User: Which surface of the target, a protein adenylyltransferase, does this minibinder cover?

Target: MSRDIAQVVREKREEILRISASHGAHNGRVFGSVARGEAGPDSDVDFLVDMGPEHSPWFPGGLLMDLQDLLGCQVDILTEDALHWYIRDRVLEEAVPL

Starting binder: QPSERTRREISYGFKNLLRLVFNNPDGEKYIDDLKYALEEAKEYLPEEKVEEFRKLYERAKEKVYQ

A model of the two together, with the target as the first chain:
């Protein structure tokens, strides 16, 4: 049975937000192929988050590992300042709230 | 000995701080965080990996203070 990663992200929305908050992140959004409706079965899921004041020095590595375990696929997790300046406005425009 | 999961978390976090330094004109504001992360990594990463990260930290300092 092929897997629809966009559907999995929608179904697990509340757990994604809960895990993000446990790592000090908020304002979770998706960008990239999932946000554009172009995700295939092997697509990564790209998350954009805001970093709160209480986070580990390893943020967002723990969040990355937890979300990969939850979703069963590769993810990337960036904050706005971690985005390359050249693509920053495009990513922010396409990003979709969880 | 730290787990592979812990080593990957730490490596991703350090690389994220490198992105913050290199992707922003005011990236110098992240240098102290990067130094702190390097010092914490010494408790978890093998010596070879710590030395790799130390070299990257020195390059980050060169970028922001040159």
């Amino acid at each position: 049975m092929s897997r629809d990663i966009a559907q999995v992200v929608r179904e697990k929305r509340e757990e994604i937000l809960r895990i993000s908050a446990s790592h000090g992140a908020h304002n979770g959004r998706v960008f990239g192929s999932v946000a554009r409706g172009e995700a295939g079965p092997d697509s990564d899921v790209d998350f954009l988050v805001d970093m709160g004041p209480e986070h580990s020095p390893w943020f967002p590595g723990g969040l990355l590992m937890d979300l990969q375990d939850l979703l069963g696929c590769q993810v990337d997790i960036l904050t706005e300042d971690a985005l390359h300046w050249y693509i920053r406005d495009r990513v922010l425009e396409e990003a979709v709230p969880l | 000995q730290p787990s592979e999961r812990t080593r990957r978390e730490i490596s991703y976090g350090f690389k994220n701080l490198l992105r913050l330094v290199f992707n922003n004109p005011d990236g110098e504001k992240y240098i102290d965080d990067l130094k702190y992360a390097l010092e914490e990594a010494k408790e978890y990463l093998p010596e070879e990996k710590v030395e790799e990260f130390r070299k990257l930290y020195e390059r980050a300092k060169e970028k922001v203070y040159q």

Advisor: It covers the target's W58 loop, the helix from P60 to D69, the strand from D76 to L78, and the stretch continuing to R88, mostly using its own first helix. In what follows, residues numbered 58 or higher are the target's, and lower numbers are the binder's. The structures are computed rather than measured, as is each verdict on whether binding rises, falls or holds.

User: With the starting design as the baseline, what do E9F and I10F do?

Advisor: In the first helix, E9 rests against the target's G61, G62 and M65, and I10 against W58. The mutant is expected to be a weaker binder. It has no reliable placement, though the rings may be too bulky here.

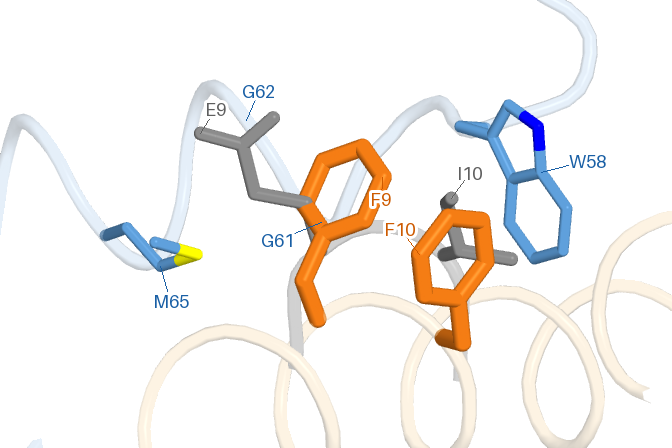
E9F and I10F near W58, G61, G62 and M65, with old side chains gray, new ones orange and target residues blue. Dashes in these pictures mark polar contacts in a single prediction; a bond that most other predictions lack is treated as absent in the text.

User: What about R19Y with N24D?

Advisor: R19 lies against L78 and A82, while N24, in the loop after the first helix, hydrogen-bonds to R88 and the D81 backbone. Computed binding goes down sharply. The new contacts are uncertain, but an aspartate near D81 could be repelled, especially with the positive charge of R19 gone.

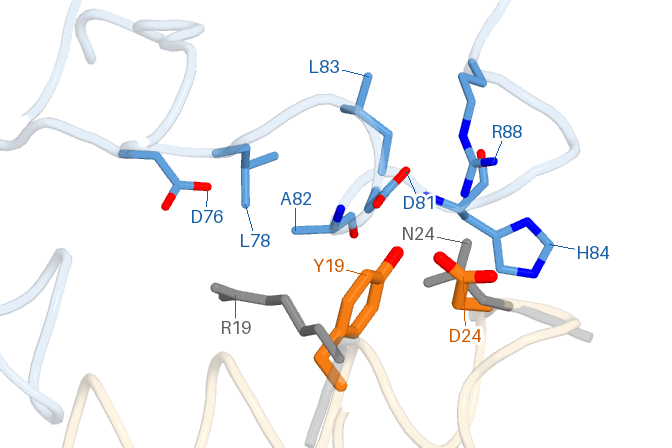
R19Y and N24D overlaid on the baseline pose, near L78, D81, A82 and R88.

User: And Y12F with N23H?

Advisor: Y12 touches P60, G61 and L64 and hydrogen-bonds to D76 and the I77 backbone. N23, ending the first helix, touches L83 and H84, hydrogen-bonds to the A82 backbone, and bonds to R88 through its own backbone. The predicted loss is large, with no dependable pose. Removing the tyrosine hydroxyl is a plausible cause, though histidine may contribute.

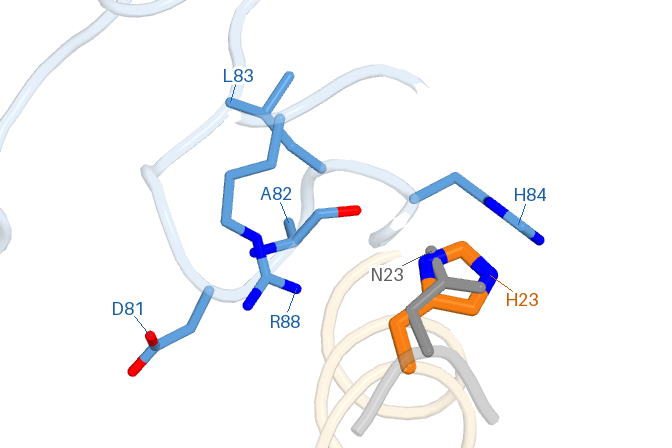
N23H beside A82, L83, H84 and R88.

User: How do I10V and N23E fare?

Advisor: I10 contacts W58, and N23 sits against A82, L83 and H84. The pair is expected to reduce affinity. The bound arrangement is unresolved, but glutamate might be too long here, or unwelcome near the acidic D81.

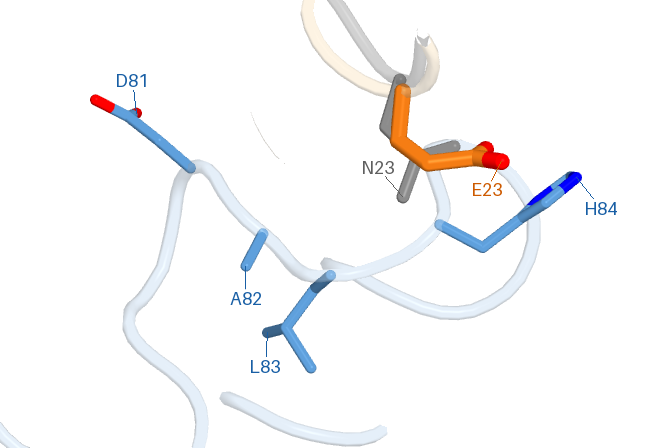
N23E with D81, A82, L83 and H84.

User: What happens with E9A and G13M?

Advisor: E9 meets G61, G62 and M65, while G13, a helical turn along, only grazes W58 and F59. Computed binding goes up, and this mutant becomes the baseline. A9 sits against G61, and M13 reaches W58. The binder's T6 also meets W58, and E40 in the second helix trades packing against it for a hydrogen bond. Alanine probably suits the close approach to the target's glycines while methionine covers the indole ring, but neither change is tested alone.

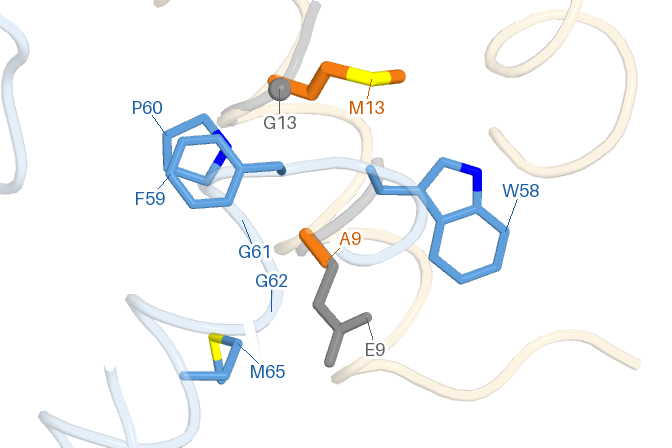
E9A and G13M near W58, F59, G61 and M65.

User: What of Y12F with L20F?

Advisor: Y12 bonds to D76 and I77, and L20, further along the helix, rests on D81 and A82. This is computed to be strongly unfavorable. No trustworthy pose emerges; the missing hydroxyl or crowding at position 20 could be responsible.

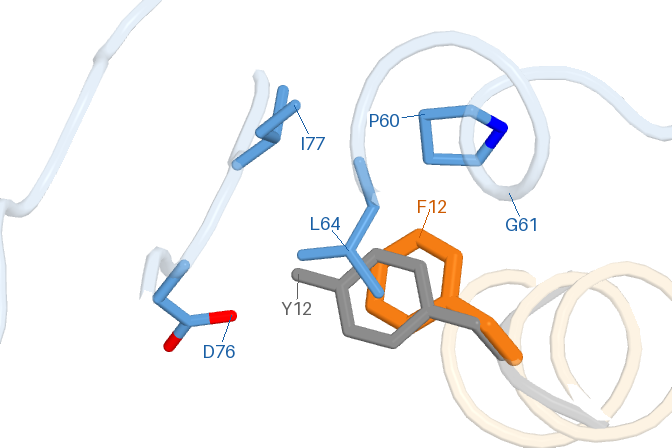
Y12F overlaid on the baseline pose, near P60, L64, D76 and I77.

User: And Y12F with K15L?

Advisor: Y12 links the target's helix and strand, whereas nearby K15 has no lasting target contact. The mutant is expected to be a much weaker binder, and its placement is uncertain. Since K15 contributes little directly, suspicion falls on losing the hydroxyl that bonds to the strand.

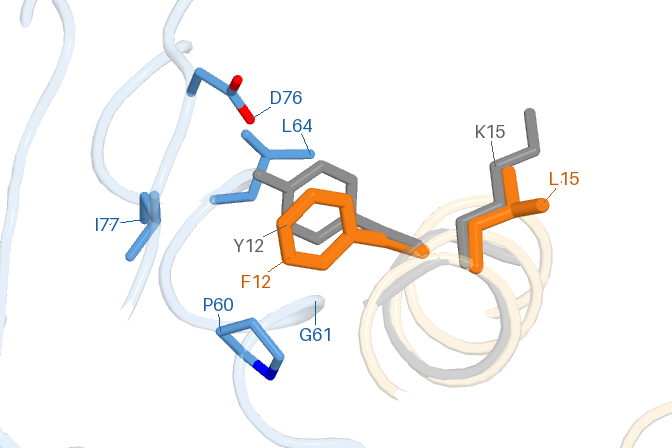
Y12F and K15L overlaid on the baseline pose, with P60, D76 and I77.

User: What do A9L, N16M and N23M do together?

Advisor: A9 touches G61, N16 in mid-helix touches P60, and N23 bonds to the A82 backbone. Computed binding drops steeply. Without a credible pose the cause stays open, although leucine may overfill the space beside G61.

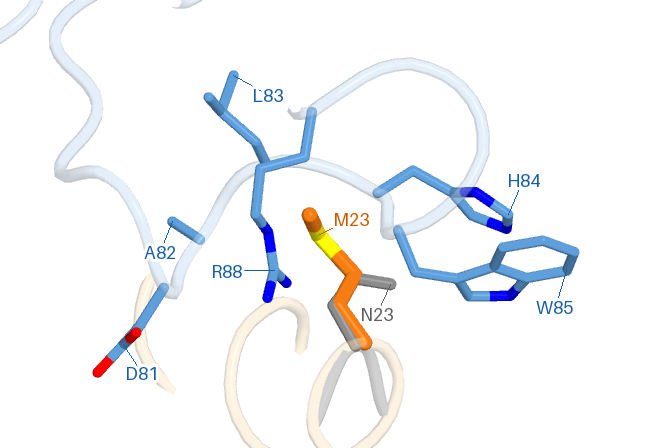
N23M overlaid on the baseline pose, near A82, H84, W85 and R88.

User: How about R8K, L17H and N23A?

Advisor: Along the first helix, R8 leans on M65, L17 has no persistent contact, and N23 engages A82, L83, H84 and R88. The predicted gain is large, and all three changes enter the baseline. K8 keeps M65, and H17 just brushes F59. A23 nestles against A82, keeps the R88 bond and forms a backbone-to-backbone hydrogen bond with W85, while the binder's P25 settles on W85. A smaller residue at 23 plausibly lets the backbones approach, though its share is not isolated.

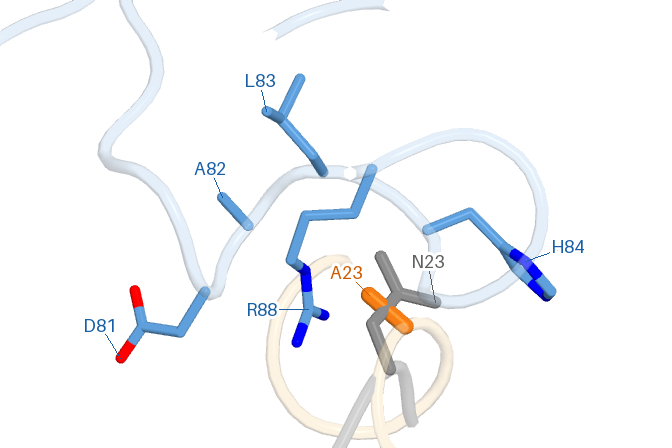
N23A beside D81, A82, H84 and R88.

User: What follows from I10V and F22V?

Advisor: I10 contacts W58, and F22, near the helix end, skims H84. Computed binding is essentially unchanged, so the baseline stays. The valines keep the same contacts, suggesting that neither site needs the larger side chain.

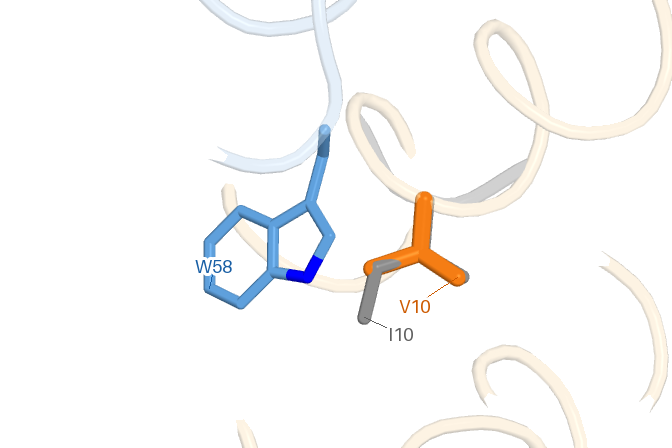
I10V next to W58.

User: And T6R with Y12H?

Advisor: T6, early in the helix, touches W58, while Y12 spans from P60 to D76. These changes are expected to reduce affinity greatly. The pose is undetermined, but histidine may be too short to reproduce tyrosine's hydrogen bonds, and arginine may fit poorly beside W58.

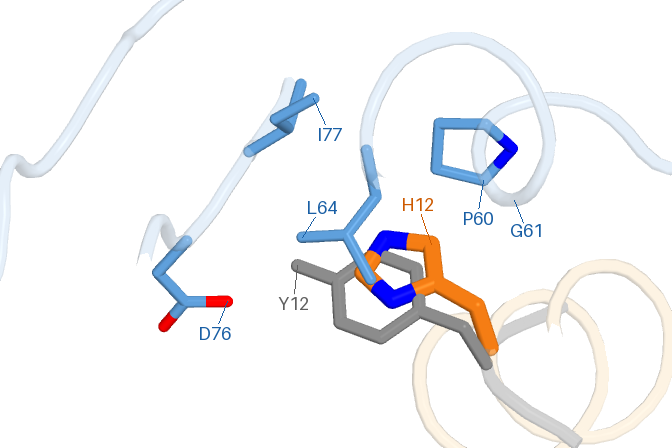
Y12H overlaid on the baseline pose, near P60, L64, D76 and I77.

User: What about Y12V with A23T?

Advisor: Y12 bonds to D76 and I77, and A23 to W85 and R88. The result is a large predicted loss. V12 still touches P60, G61 and L64 but no longer bonds to the strand, and T23 switches to the D81 backbone. The baseline's R19 salt bridge to D76, N24 bond to R88 and P25 contact with W85 also disappear. Nonpolar contact alone seems insufficient at 12, and branched threonine may displace the binder's loop.

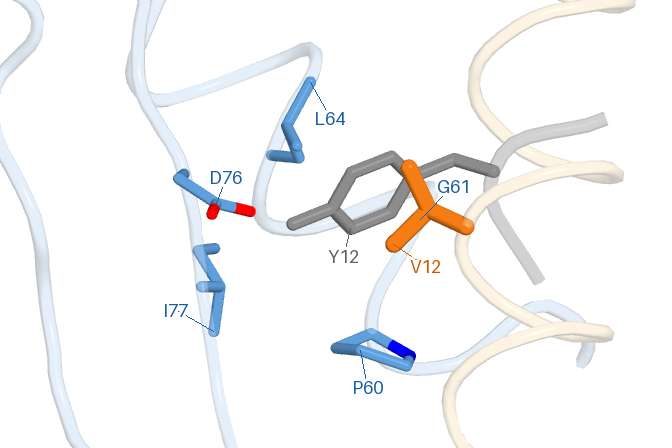
Y12V among P60, G61, L64, D76 and I77.

User: How does N16F with A23N compare?

Advisor: N16 touches only P60, and A23 lies against A82 while bonding to W85. Predicted affinity holds about level, and the baseline is kept. F16 reaches P60, T79 and A82, while N23 resumes its original contacts at the expense of the W85 bond and P25's packing. A gain at one site may cancel a loss at the other.

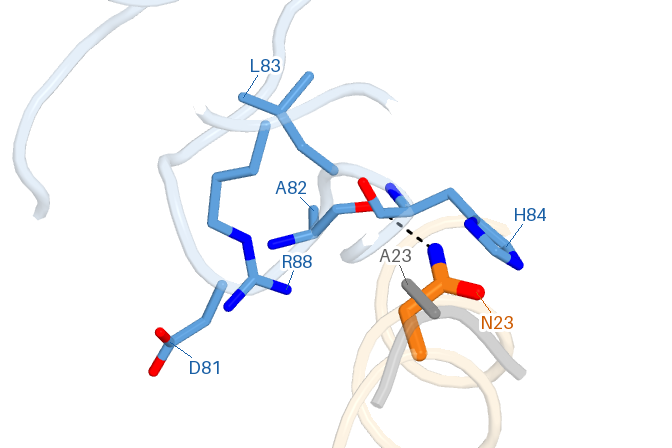
A23N near A82, L83, H84 and R88.

User: What do K8R, N16K and F22Y give?

Advisor: K8 meets M65, N16 meets P60, and F22 hardly reaches H84. The combination is computed to be highly unfavorable, with no reliable pose. Placing lysine's charge against the nonpolar P60 is one possible cause.

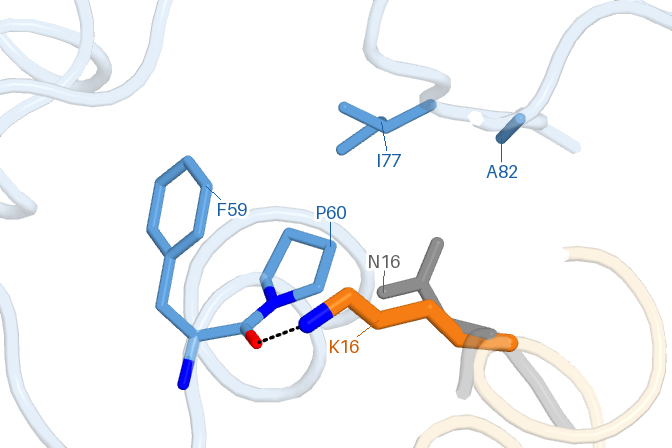
N16K near F59, P60, I77 and A82.

User: And K8F with P25V?

Advisor: K8 rests on M65, and P25, in the loop, on W85. Computed binding goes down. F8 touches L64 and M65, V25 keeps W85, and the binder's Y30 gains packing against D81, so the contacts do not explain the loss.

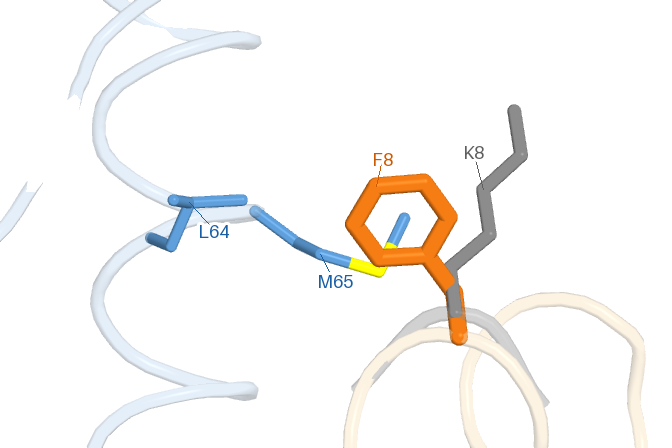
K8F beside L64 and M65.

User: What happens with A23R and Y30S?

Advisor: A23 fits against A82 and bonds to W85 and R88, while Y30, in the second helix, hydrogen-bonds to D81. A far weaker binder is expected. R23 touches only H84, S30 makes no stable contact, N24 loses R88, and P25 loses W85. Arginine is probably too large for the close fit, and serine too short to reach D81.

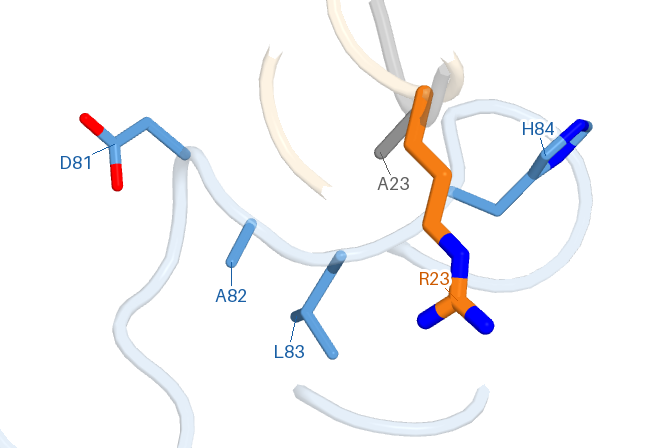
A23R with D81, A82, L83 and H84.

User: How about N16F with F22Y?

Advisor: N16 contacts P60, and F22 lightly brushes H84. The pair is expected to enhance affinity and joins the baseline. F16 spreads across P60, T79 and A82, Y22 remains marginal, and Y30 adds packing against D81. The ring at 16 is the likelier contributor, covering more surface with A23 still in place, though an effect of Y22 cannot be excluded.

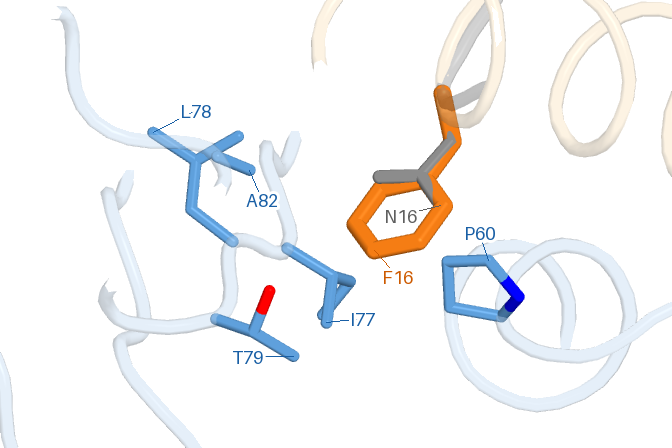
N16F near P60, T79 and A82.

User: What of R19L and L20I?

Advisor: R19 forms a salt bridge with D76 and lies along L78 and A82, while L20 touches D81 and A82. There is no appreciable predicted gain or loss, so the baseline stands. L19 keeps only A82, I20 retains leucine's contacts, and Y30 lets go of D81. The lost interactions may therefore be dispensable.

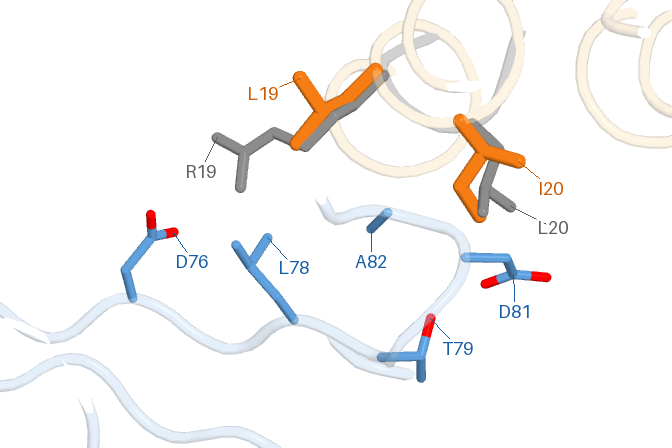
R19L and L20I near D76, L78, D81 and A82.

User: And R5F with N24Q?

Advisor: R5, early in the first helix, touches M65 and forms salt bridges with D66 and D69. N24 bonds to R88 and the D81 backbone. Computed binding falls a long way. F5 lies on G62 and M65 without the salt bridges, Q24 bonds to the D81 and L83 backbones, and both Q24 and A23 lack the R88 bond. Lost charge pairing, a shifted loop, or both could account for it.

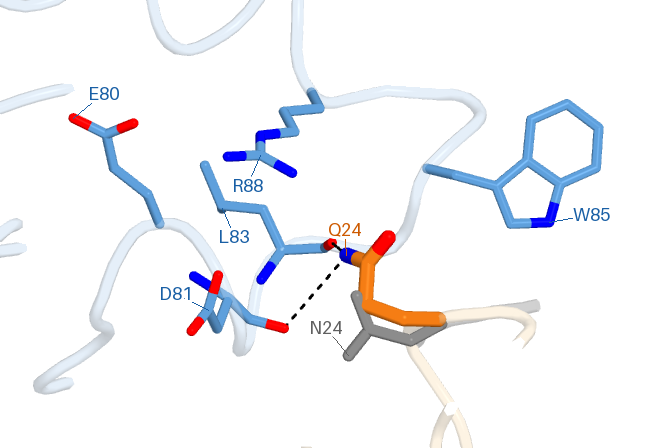
N24Q near D81, L83, W85 and R88.

User: Which design comes out best overall?

Advisor: The baseline carrying R8K, E9A, G13M, N16F, L17H, F22Y and N23A, which has a confidently modelled interface and is expected to be a much stronger binder than the start.

Its sequence: QPSERTRKAISYMFKFHLRLVYANPDGEKYIDDLKYALEEAKEYLPEEKVEEFRKLYERAKEKVYQ

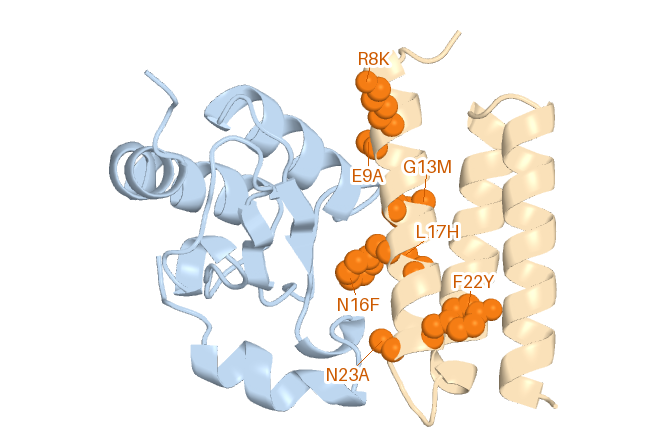
The whole final complex, with the target pale blue, the binder pale orange and side chains that differ from the start as orange spheres.

User: What does this target want from a binder?

Advisor: The predictions favor a helix with nonpolar side chains around the target's W58 and P60, such as methionine at binder position 13, isoleucine or valine at 10, and phenylalanine at 16. They favor alanine where the chains come close, at 9 against G61 and at 23 against A82, with P25 resting on W85. The preferred polar anchors are Y12 for D76 and I77, N24 for D81 and R88, and R5 for the acidic D66 and D69. Positions 19, 20 and 22 appear to tolerate some aliphatic replacements.

Every mutant that replaces Y12 shows a large predicted loss. The predictions also disfavor bulk at 9 or 23, lysine at 16, and replacing N24. Because the changes all come in groups, these preferences for individual positions remain inferences.